Changes to a two-helix minibinder against a Suillineae cupin domain

The target was a Cupin 2 conserved barrel domain-containing protein from Suillineae.

Target sequence: MSSNLPPVLPGPRRIVTSHDSDGKAVVSVDGTVHSSVMIEGFNGHRTGKFWASTDGLPTNDNNCSEDGGARQVGDLGLFASNAANFIYSDLGPGVRTPMHRTPSIDYNILIHGELILITDDGTETHLKNAGDVVIQKGTNHAWRNPGKEWTRWATVLVDAKPAVVNGQELGWFLEMDK

Starting binder sequence: RRPKISRAEYRRRNRELNEEFNAALKENARRHPPNSPEAQAEQRRIVREFIRAAMELGDEYDS

Structure prediction before any mutation:
């Protein structure tokens, strides 16, 4: 089986607005967000960071001079307490992520390519069109790219109380089997 | 080459790893304010070790 992946997709443009000293809206950041490998040794899954608000809701980020895209959000770049983390993901052709769950509510939007959502019941749900949306209510899932080129989607992960089923909190979960 | 553990043993050990991970995150949250430098540094350590252990366990099962 070939382990060669197509060339990495160019990173998306990220524009951040702010205020000048007179309170007028300005563009303060306009640049490219490059992806990096999410988990060392798993080159088929890359992420790039748009912005992480890490001070809860309501956030004070409108009054903060830090670039929220430079903030560290755990080693995986996905989730932290009181965070709303905005990222994009690239998944190589034929690549499947591990099954995983975070104690968050996740808003996912397909940007490019096709994507399959795999849930614990074994169901595969095929996202075929840019703009298709998946809301993950703290659910265990995997993603698979059925296509022949990189797939890209955007995600906002918002800190949430974990789901509770039969008295059991469904917190973090990761299964690295292949 | 084939690891020696069964699927049932893998699932049992993986549940234990995830339970230990969740417990460590709860303890970190008890000891430090959310998103403080100390909390973030400890979380990074916890996640790194968890990923390492999960990958090792997957290798023992993966055929």
């Amino acid at each position: 089986m070939s382990s060669n992946l197509p060339p990495v997709l160019p990173g998306p443009r990220r524009i951040v607005t702010s205020h000048d000293s007179d309170g007028k809206a300005v563009v303060s950041v306009d640049g490219t967000v490059h992806s990096s490998v999410m988990i060392e040794g798993f080159n088929g899954h890359r992420t790039g960071k748009f912005w992480a608000s890490t001070d809860g809701l309501p956030t004070n980020d409108n009054n903060c001079s830090e670039d929220g895209g430079a903030r560290q959000v755990g080693d995986l770049g996905l989730f932290a307490s009181n965070a709303a983390n905005f990222i994009y993901s690239d998944l190589g052709p034929g690549v499947r992520t591990p099954m995983h769950r975070t104690p968050s509510i996740d808003y996912n939007i397909l940007i490019h390519g096709e994507l399959i959502l795999i849930t614990d019941d074994g169901t595969e749900t095929h996202l075929k069109n840019a703009g298709d949306v998946v809301i993950q209510k703290g659910t265990n899932h995997a993603w698979r790219n059925p296509g022949k080129e990189w797939t890209r989607w955007a995600t906002v992960l918002v800190d949430a109380k974990p789901a509770v089923v039969n008295g059991q909190e469904l917190g973090w979960f990761l299964e690295m089997d292949k | 080459r084939r690891p020696k553990i069964s699927r049932a043993e893998y699932r049992r050990r993986n549940r234990e790893l995830n339970e230990e991970f969740n417990a460590a995150l709860k303890e970190n949250a008890r000891r430090h304010p959310p998103n403080s430098p100390e909390a973030q540094a400890e979380q990074r350590r916890i996640v790194r070790e968890f990923i390492r252990a999960a990958m090792e366990l997957g290798d023992e099962y993966d055929s």

All structures and effects on binding described here were computed, so they are plausible estimates and not measurements.

The first candidate was R48N+Y61P. R48, in the binder's second helix, had rested against target D75 and held it with a salt bridge and a backbone hydrogen bond. Y61, in the binder's tail, had lain against target D177. The pair probably impaired binding, judging by the prediction, and the starting design remained the running best. The complex could not be modelled reliably, so there were no new contacts to examine. Asparagine lacks the charge and reach of arginine, while proline removes the aromatic ring and restricts the backbone. Either could have been responsible.

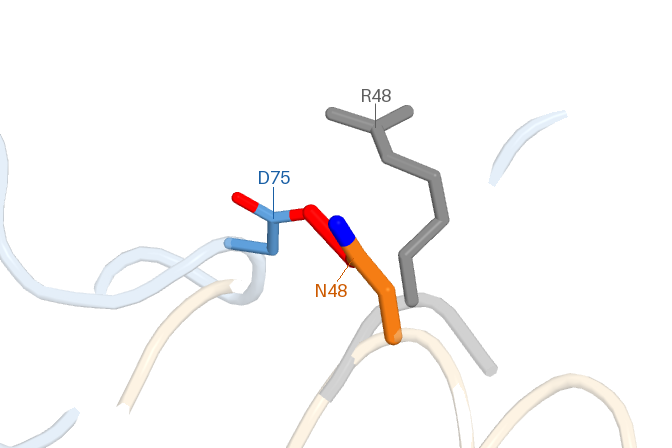
R48N beside target D75, with the old side chain in gray, the new one in orange and the target in blue. These views use one predicted model apiece and draw its polar contacts as dashes; some don't hold up in repeat predictions, and the text doesn't count them.

Next came N22Q+D62E. N22, in the first helix, had packed against target W172 and hydrogen-bonded to its backbone, while D62 in the tail had only grazed target K178. With these changes installed, the design was predicted to be an inferior binder, and it was dropped. Its placement on the target was uncertain. Each change adds a methylene while keeping the same functional group, so side-chain length may have mattered, though there was no dependable structure to show where.

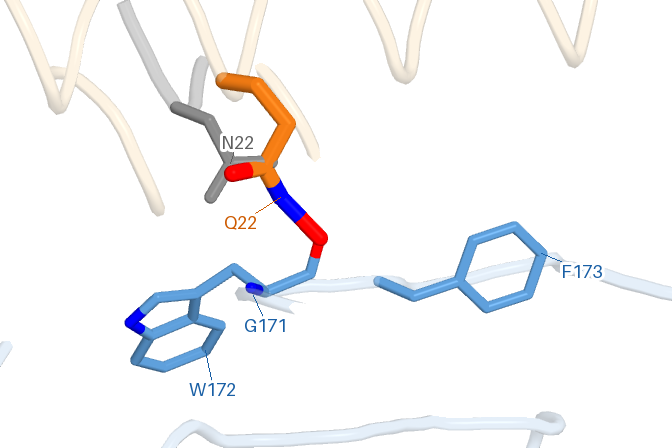
N22Q with target G171, W172 and F173.

E19Q+N22Q+D62H followed. E19, in the first helix, had made no lasting contact with the target. N22 had bonded to and leaned on target W172, and D62 had sat at the edge of target K178. The modelled interaction lost strength against the running best, which was retained. Again no trustworthy arrangement emerged. N22Q was shared with the previous candidate and was therefore a suspect, but the binder had also lost two negative charges.

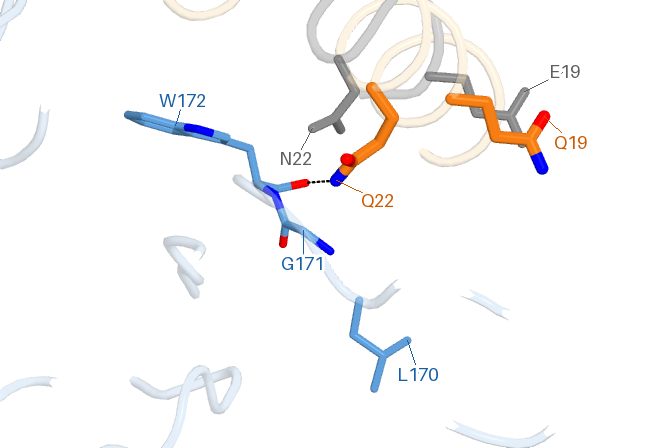
N22Q and E19Q with target L170, G171 and W172.

In N14T+V47A+D62E, N14 of the first helix had hydrogen-bonded to the backbone of L174, in a short target strand. V47 of the second helix had packed against target D75, and D62 had brushed target K178. When these changes were introduced, predicted binding held about steady, and they were not kept. T14 gave up the hydrogen bond and lay against target F173 and E175, while the smaller A47 scarcely reached D75. E62 met target D177 and bonded to the backbone of K178. Gains and losses may have cancelled. D62E was evidently tolerable in this company, which added to the suspicion of N22Q.

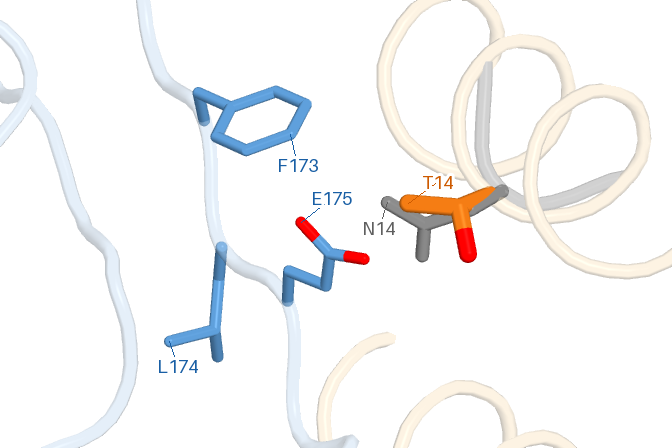
N14T with target F173, L174 and E175.

N14V then changed only the asparagine that had bonded to the backbone of target L174. Taken alone, this variant was expected to bind about as tightly as the running best, which stayed in place. Like threonine, V14 settled against target F173 and E175. Elsewhere, binder Y10 gained a hydrogen bond to E175, and binder R48 stopped packing against target D75. Valine has no polar side-chain group, so the hydrogen bond at position 14 appeared replaceable, perhaps because a compact branched residue made up for it by packing.

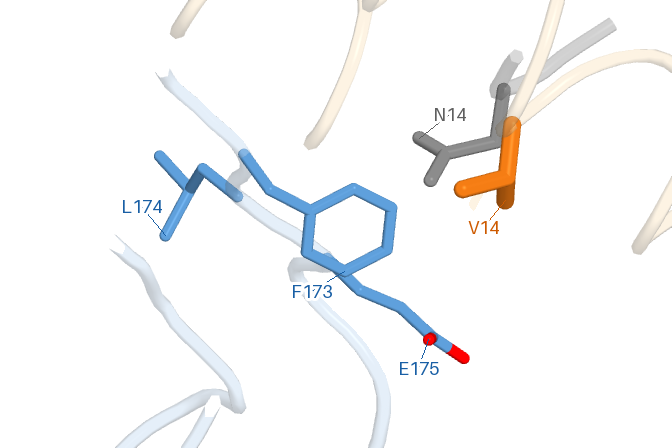
N14V with target F173, L174 and E175.

N14Y+R48H replaced both the binder's link from N14 to the target L174 backbone and its salt bridge, hydrogen bond and packing from R48 to target D75. The prediction classed this mutant as affinity-reducing, and it was discarded. No convincing complex was obtained. Tyrosine may have been too bulky where threonine and valine had fitted, and histidine, shorter than arginine and mostly neutral, would be a poor partner for aspartate. Both candidates that replaced R48 had fared worse, but neither changed it alone.

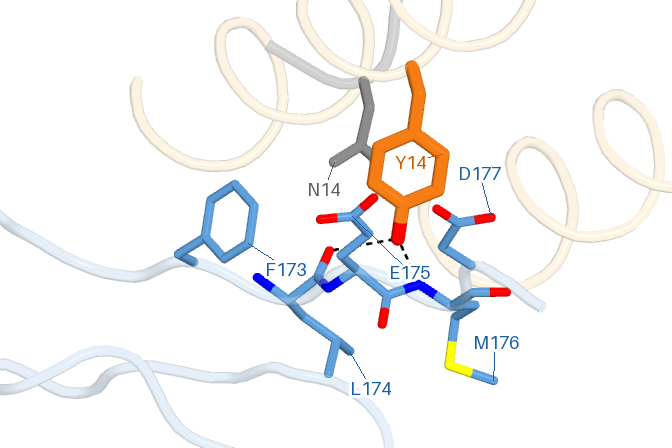
N14Y with target F173, L174, E175, M176 and D177.

N22D+Y61T altered the asparagine that had gripped target W172 and the tail tyrosine that had rested on target D177. By the prediction, these changes probably weakened binding, so the running best stood. The binder's position was left unresolved. Aspartate resembles asparagine in shape, but its side chain cannot donate a hydrogen bond, and its charge might be unwelcome near target E169. Losing the tyrosine ring was an equally possible cause.

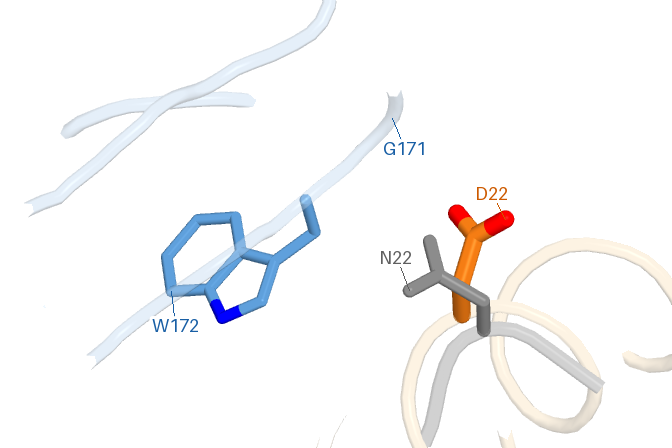
N22D with target G171 and W172.

The next candidate was N18M. In the first helix, N18 had packed against target F173 and hydrogen-bonded to the backbone of L174. With methionine installed, the design was predicted to be a roughly equivalent binder, and it was not adopted. M18 lost the hydrogen bond but lay against both F173 and L174, and binder N22 picked up contact with target G171. As at position 14, nonpolar packing along this strand seemed a fair exchange for a polar bond.

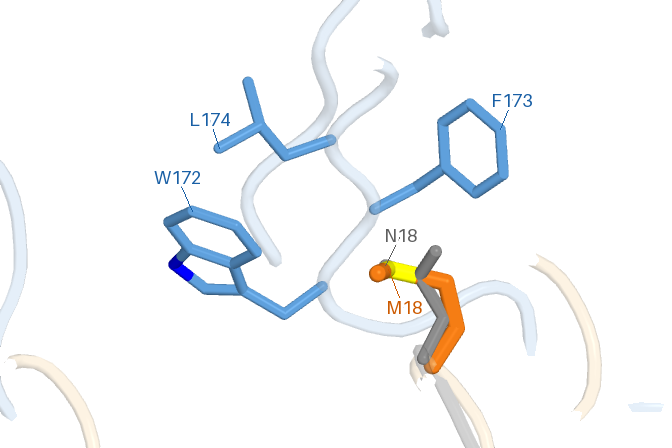
N18M with target W172, F173 and L174.

I46L+F50L made two changes in the second helix. I46 had had no consistent contact with the target, whereas F50 had pressed against target L174. The computed interaction gained strength, and this candidate became the running best. L46 remained off the interface, and L50 still met L174. Binder N14 now also packed against target E175, and binder R44 against target G74. A smaller side chain at 50 may have let the helices sit closer, or leucine at 46 may have steadied the helix, since it favors that conformation more than isoleucine does. The two effects could not be separated.

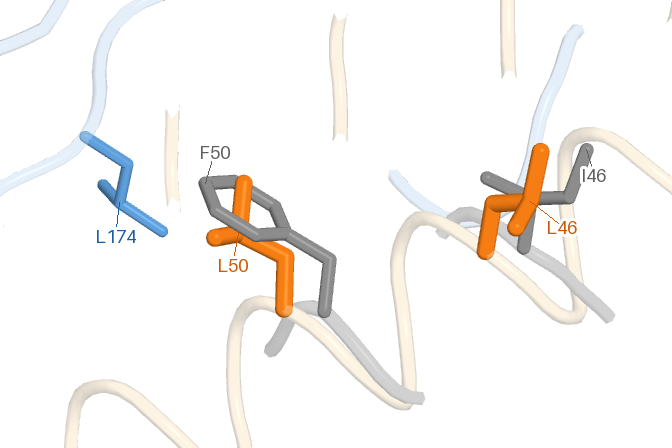
F50L and I46L with target L174.

S6D changed a serine in the loop before the first helix, which had made no sustained contact with the target. When it was introduced into the running best, modelled binding was essentially unchanged, and serine was retained. D6 also stayed clear of the target. Both residues can cap the start of a helix, which may be why the exchange mattered so little.

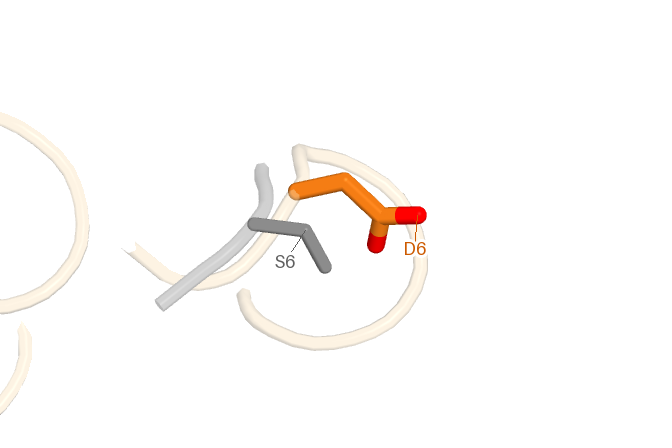
S6D, with no target residue close enough to be drawn.

D59E lengthened an acidic residue at the end of the second helix that had only skimmed target K178. On its own, the variant was predicted to bind about as tightly as the running best, and it was set aside. E59 was just as marginal a contact. The extra reach produced no salt bridge, suggesting that a nearby opposite charge was not enough at this edge of the interface.

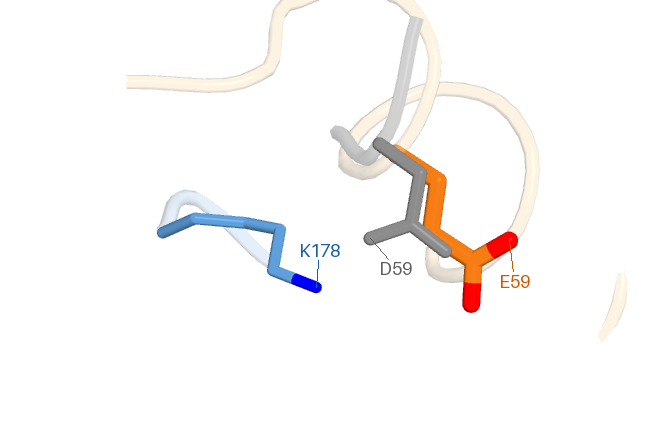
D59E with target K178.

G58L placed a side chain near the end of the second helix, where glycine had had no regular contact with the target. This mutant was classed as affinity-enhancing in the prediction and became the running best. L58 packed against target M176 and D177. Binder Y10 gained a hydrogen bond to the M176 backbone while ceasing to pack against D177, and binder R48 lost its packing against target D75. As a lone change, G58L could take the credit. Leucine probably covered exposed nonpolar surface on the methionine, and it may also have firmed up a helix that glycine had left flexible.

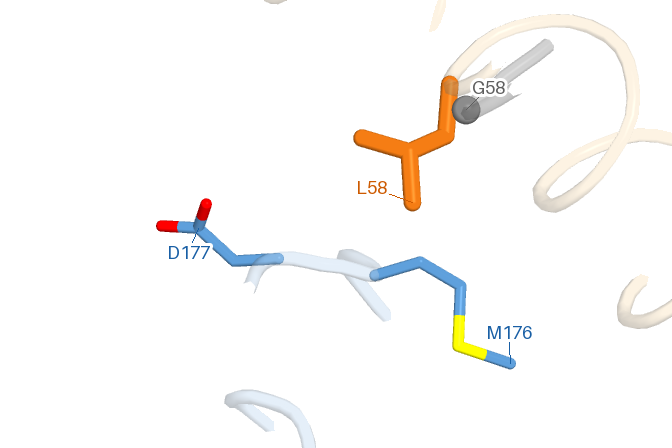
G58L with target M176 and D177.

Y10W+A54L enlarged a residue in each helix. Y10 had lain against target E175 and bonded to the backbone of M176, which A54 had hardly reached. The modelling suggested that the pair probably made little difference to binding, and it was not carried forward. W10 kept the E175 contact but lost the hydrogen bond. L54 reached target L174 and M176, and binder R48 regained its packing against target D75. Better nonpolar coverage at 54 may have been offset by losing the tyrosine hydroxyl.

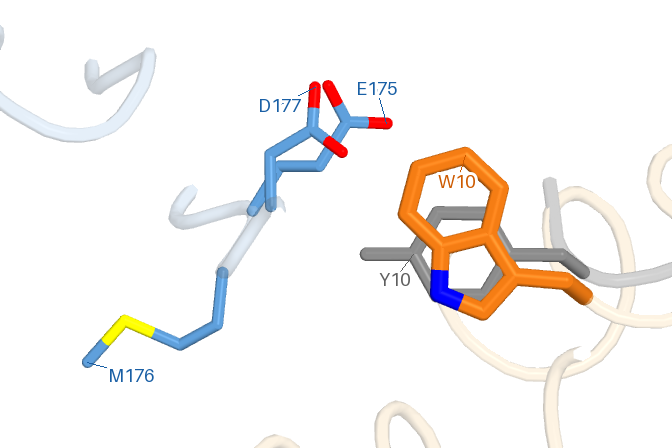
Y10W with target E175, M176 and D177.

In N22Q+M55R+S63P, N22 had bonded to and packed against target W172, M55 of the second helix had rested on target M176, and the terminal S63 had been largely free of the target. With all three installed, the design was expected to be a weaker binder, and the running best was kept. Q22 preserved the W172 contacts. R55 still met M176 and also bonded to the backbone of target E40, while P63 grazed target K178. Binder Y10 and D62 gained hydrogen bonds to target E175 and K178, respectively, but binder N14 lost its bond to L174. These contacts did not clearly explain the decline. A charge beside M176 may have been costly, and every candidate containing N22Q had fared worse, though always alongside other changes.

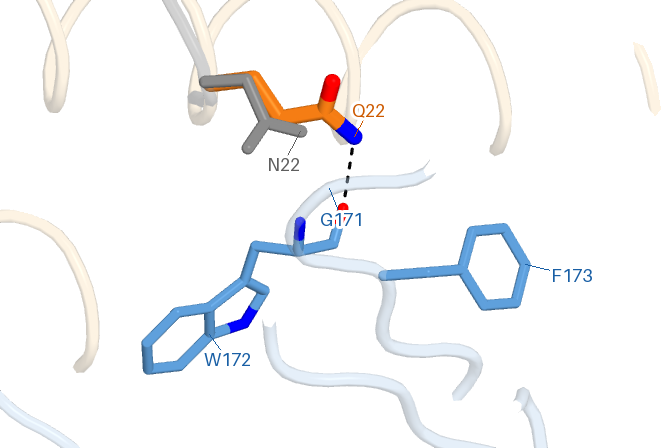
N22Q with target G171, W172 and F173.

R11K+Q40V+A54L came next. R11, in the first helix, had formed a salt bridge with target E175. In the second helix, Q40 had hydrogen-bonded to the backbone of target Q72 and G74, and A54 had been only lightly in touch with target M176. The predicted interaction grew stronger, making this the running best. K11 kept the salt bridge, V40 packed against Q72, and L54 covered target L174 and M176. Binder L50 moved off L174, and binder Q43 lost a hydrogen bond to the backbone of target F79. Improvement despite lost hydrogen bonds suggested that nonpolar fit mattered more here. A54L had brought no net gain when paired with Y10W, however, and none of these three changes was tested alone.

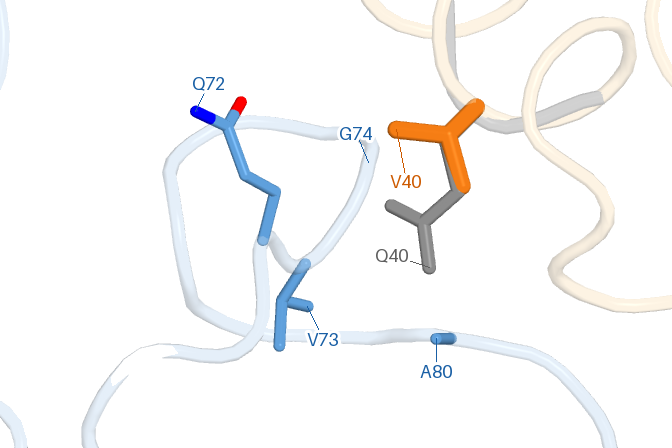
Q40V with target Q72, V73, G74 and A80.

N14S+V40Q+L50F shortened one residue and restored two from the starting design. N14 had bonded to the backbone of target L174 and packed against E175, V40 had rested on target Q72, and L50 had by then come to lie against target W172. When these changes were introduced, predicted binding declined sharply, and they were rejected. S14 packed against and hydrogen-bonded to E175, Q40 found no stable partner, and F50 returned to L174. Binder Q43 and R44 lost contact with target G74, and binder I51 with target I39. Packing and a salt bridge gained between binder D62 and target K178 did not compensate. Phenylalanine may have crowded the space now shared with L54 and shifted the second helix, though the other changes could also have contributed.

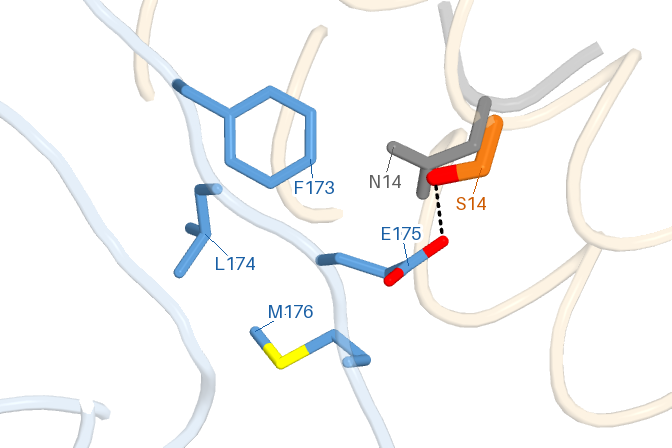
N14S with target F173, L174, E175 and M176.

The best design overall carried R11K+Q40V+I46L+F50L+A54L+G58L. It was predicted to bind far better than the starting design, with a confidently modelled interface.

Final binder sequence: RRPKISRAEYKRRNRELNEEFNAALKENARRHPPNSPEAVAEQRRLVRELIRALMELLDEYDS

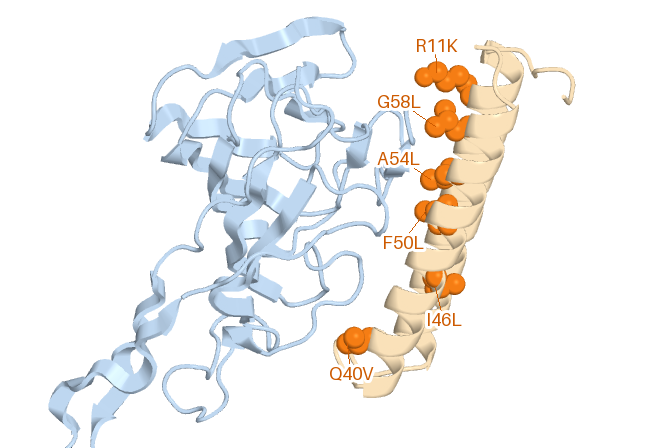
The whole final complex, with the target in pale blue, the binder in pale orange and the side chains that differ from the start as orange spheres.

The predictions favored a binder that covered the target's W172 to D177 stretch with both helices. On the second helix, they favored aliphatic side chains: L50 against target W172, I51 against I39, L76 and L174, L54 against L174 and M176, and M55 and L58 against M176. Leucine in place of glycine at 58 was the clearest individual gain. Binder V40, Q43, R44 and V47 lined the target's Q72 to L76 loop, while N35 bonded to the backbone of target T54 and S81.

On the first helix, the preferred design used F21 to pack against target W172, and Y10, N14, N18 and N22 to hydrogen-bond to the backbone of M176, L174 and W172. Valine at 14 or methionine at 18 served about as well as asparagine. Positive charges at binder 11 and 26 paired with target E175 and E169.

The predictions argued for caution in replacing N22, R48 or Y61, putting a large ring at 14 or a charge at 55, or combining serine at 14 with the original residues at 40 and 50. All of those warnings came from combined changes, and R48 and Y61 were not among the final design's main contacts. Changes at binder 6 and 59, and extra contacts with target K178, brought no evident benefit. What the predictions favored most was well-fitted nonpolar packing around target L174 and M176.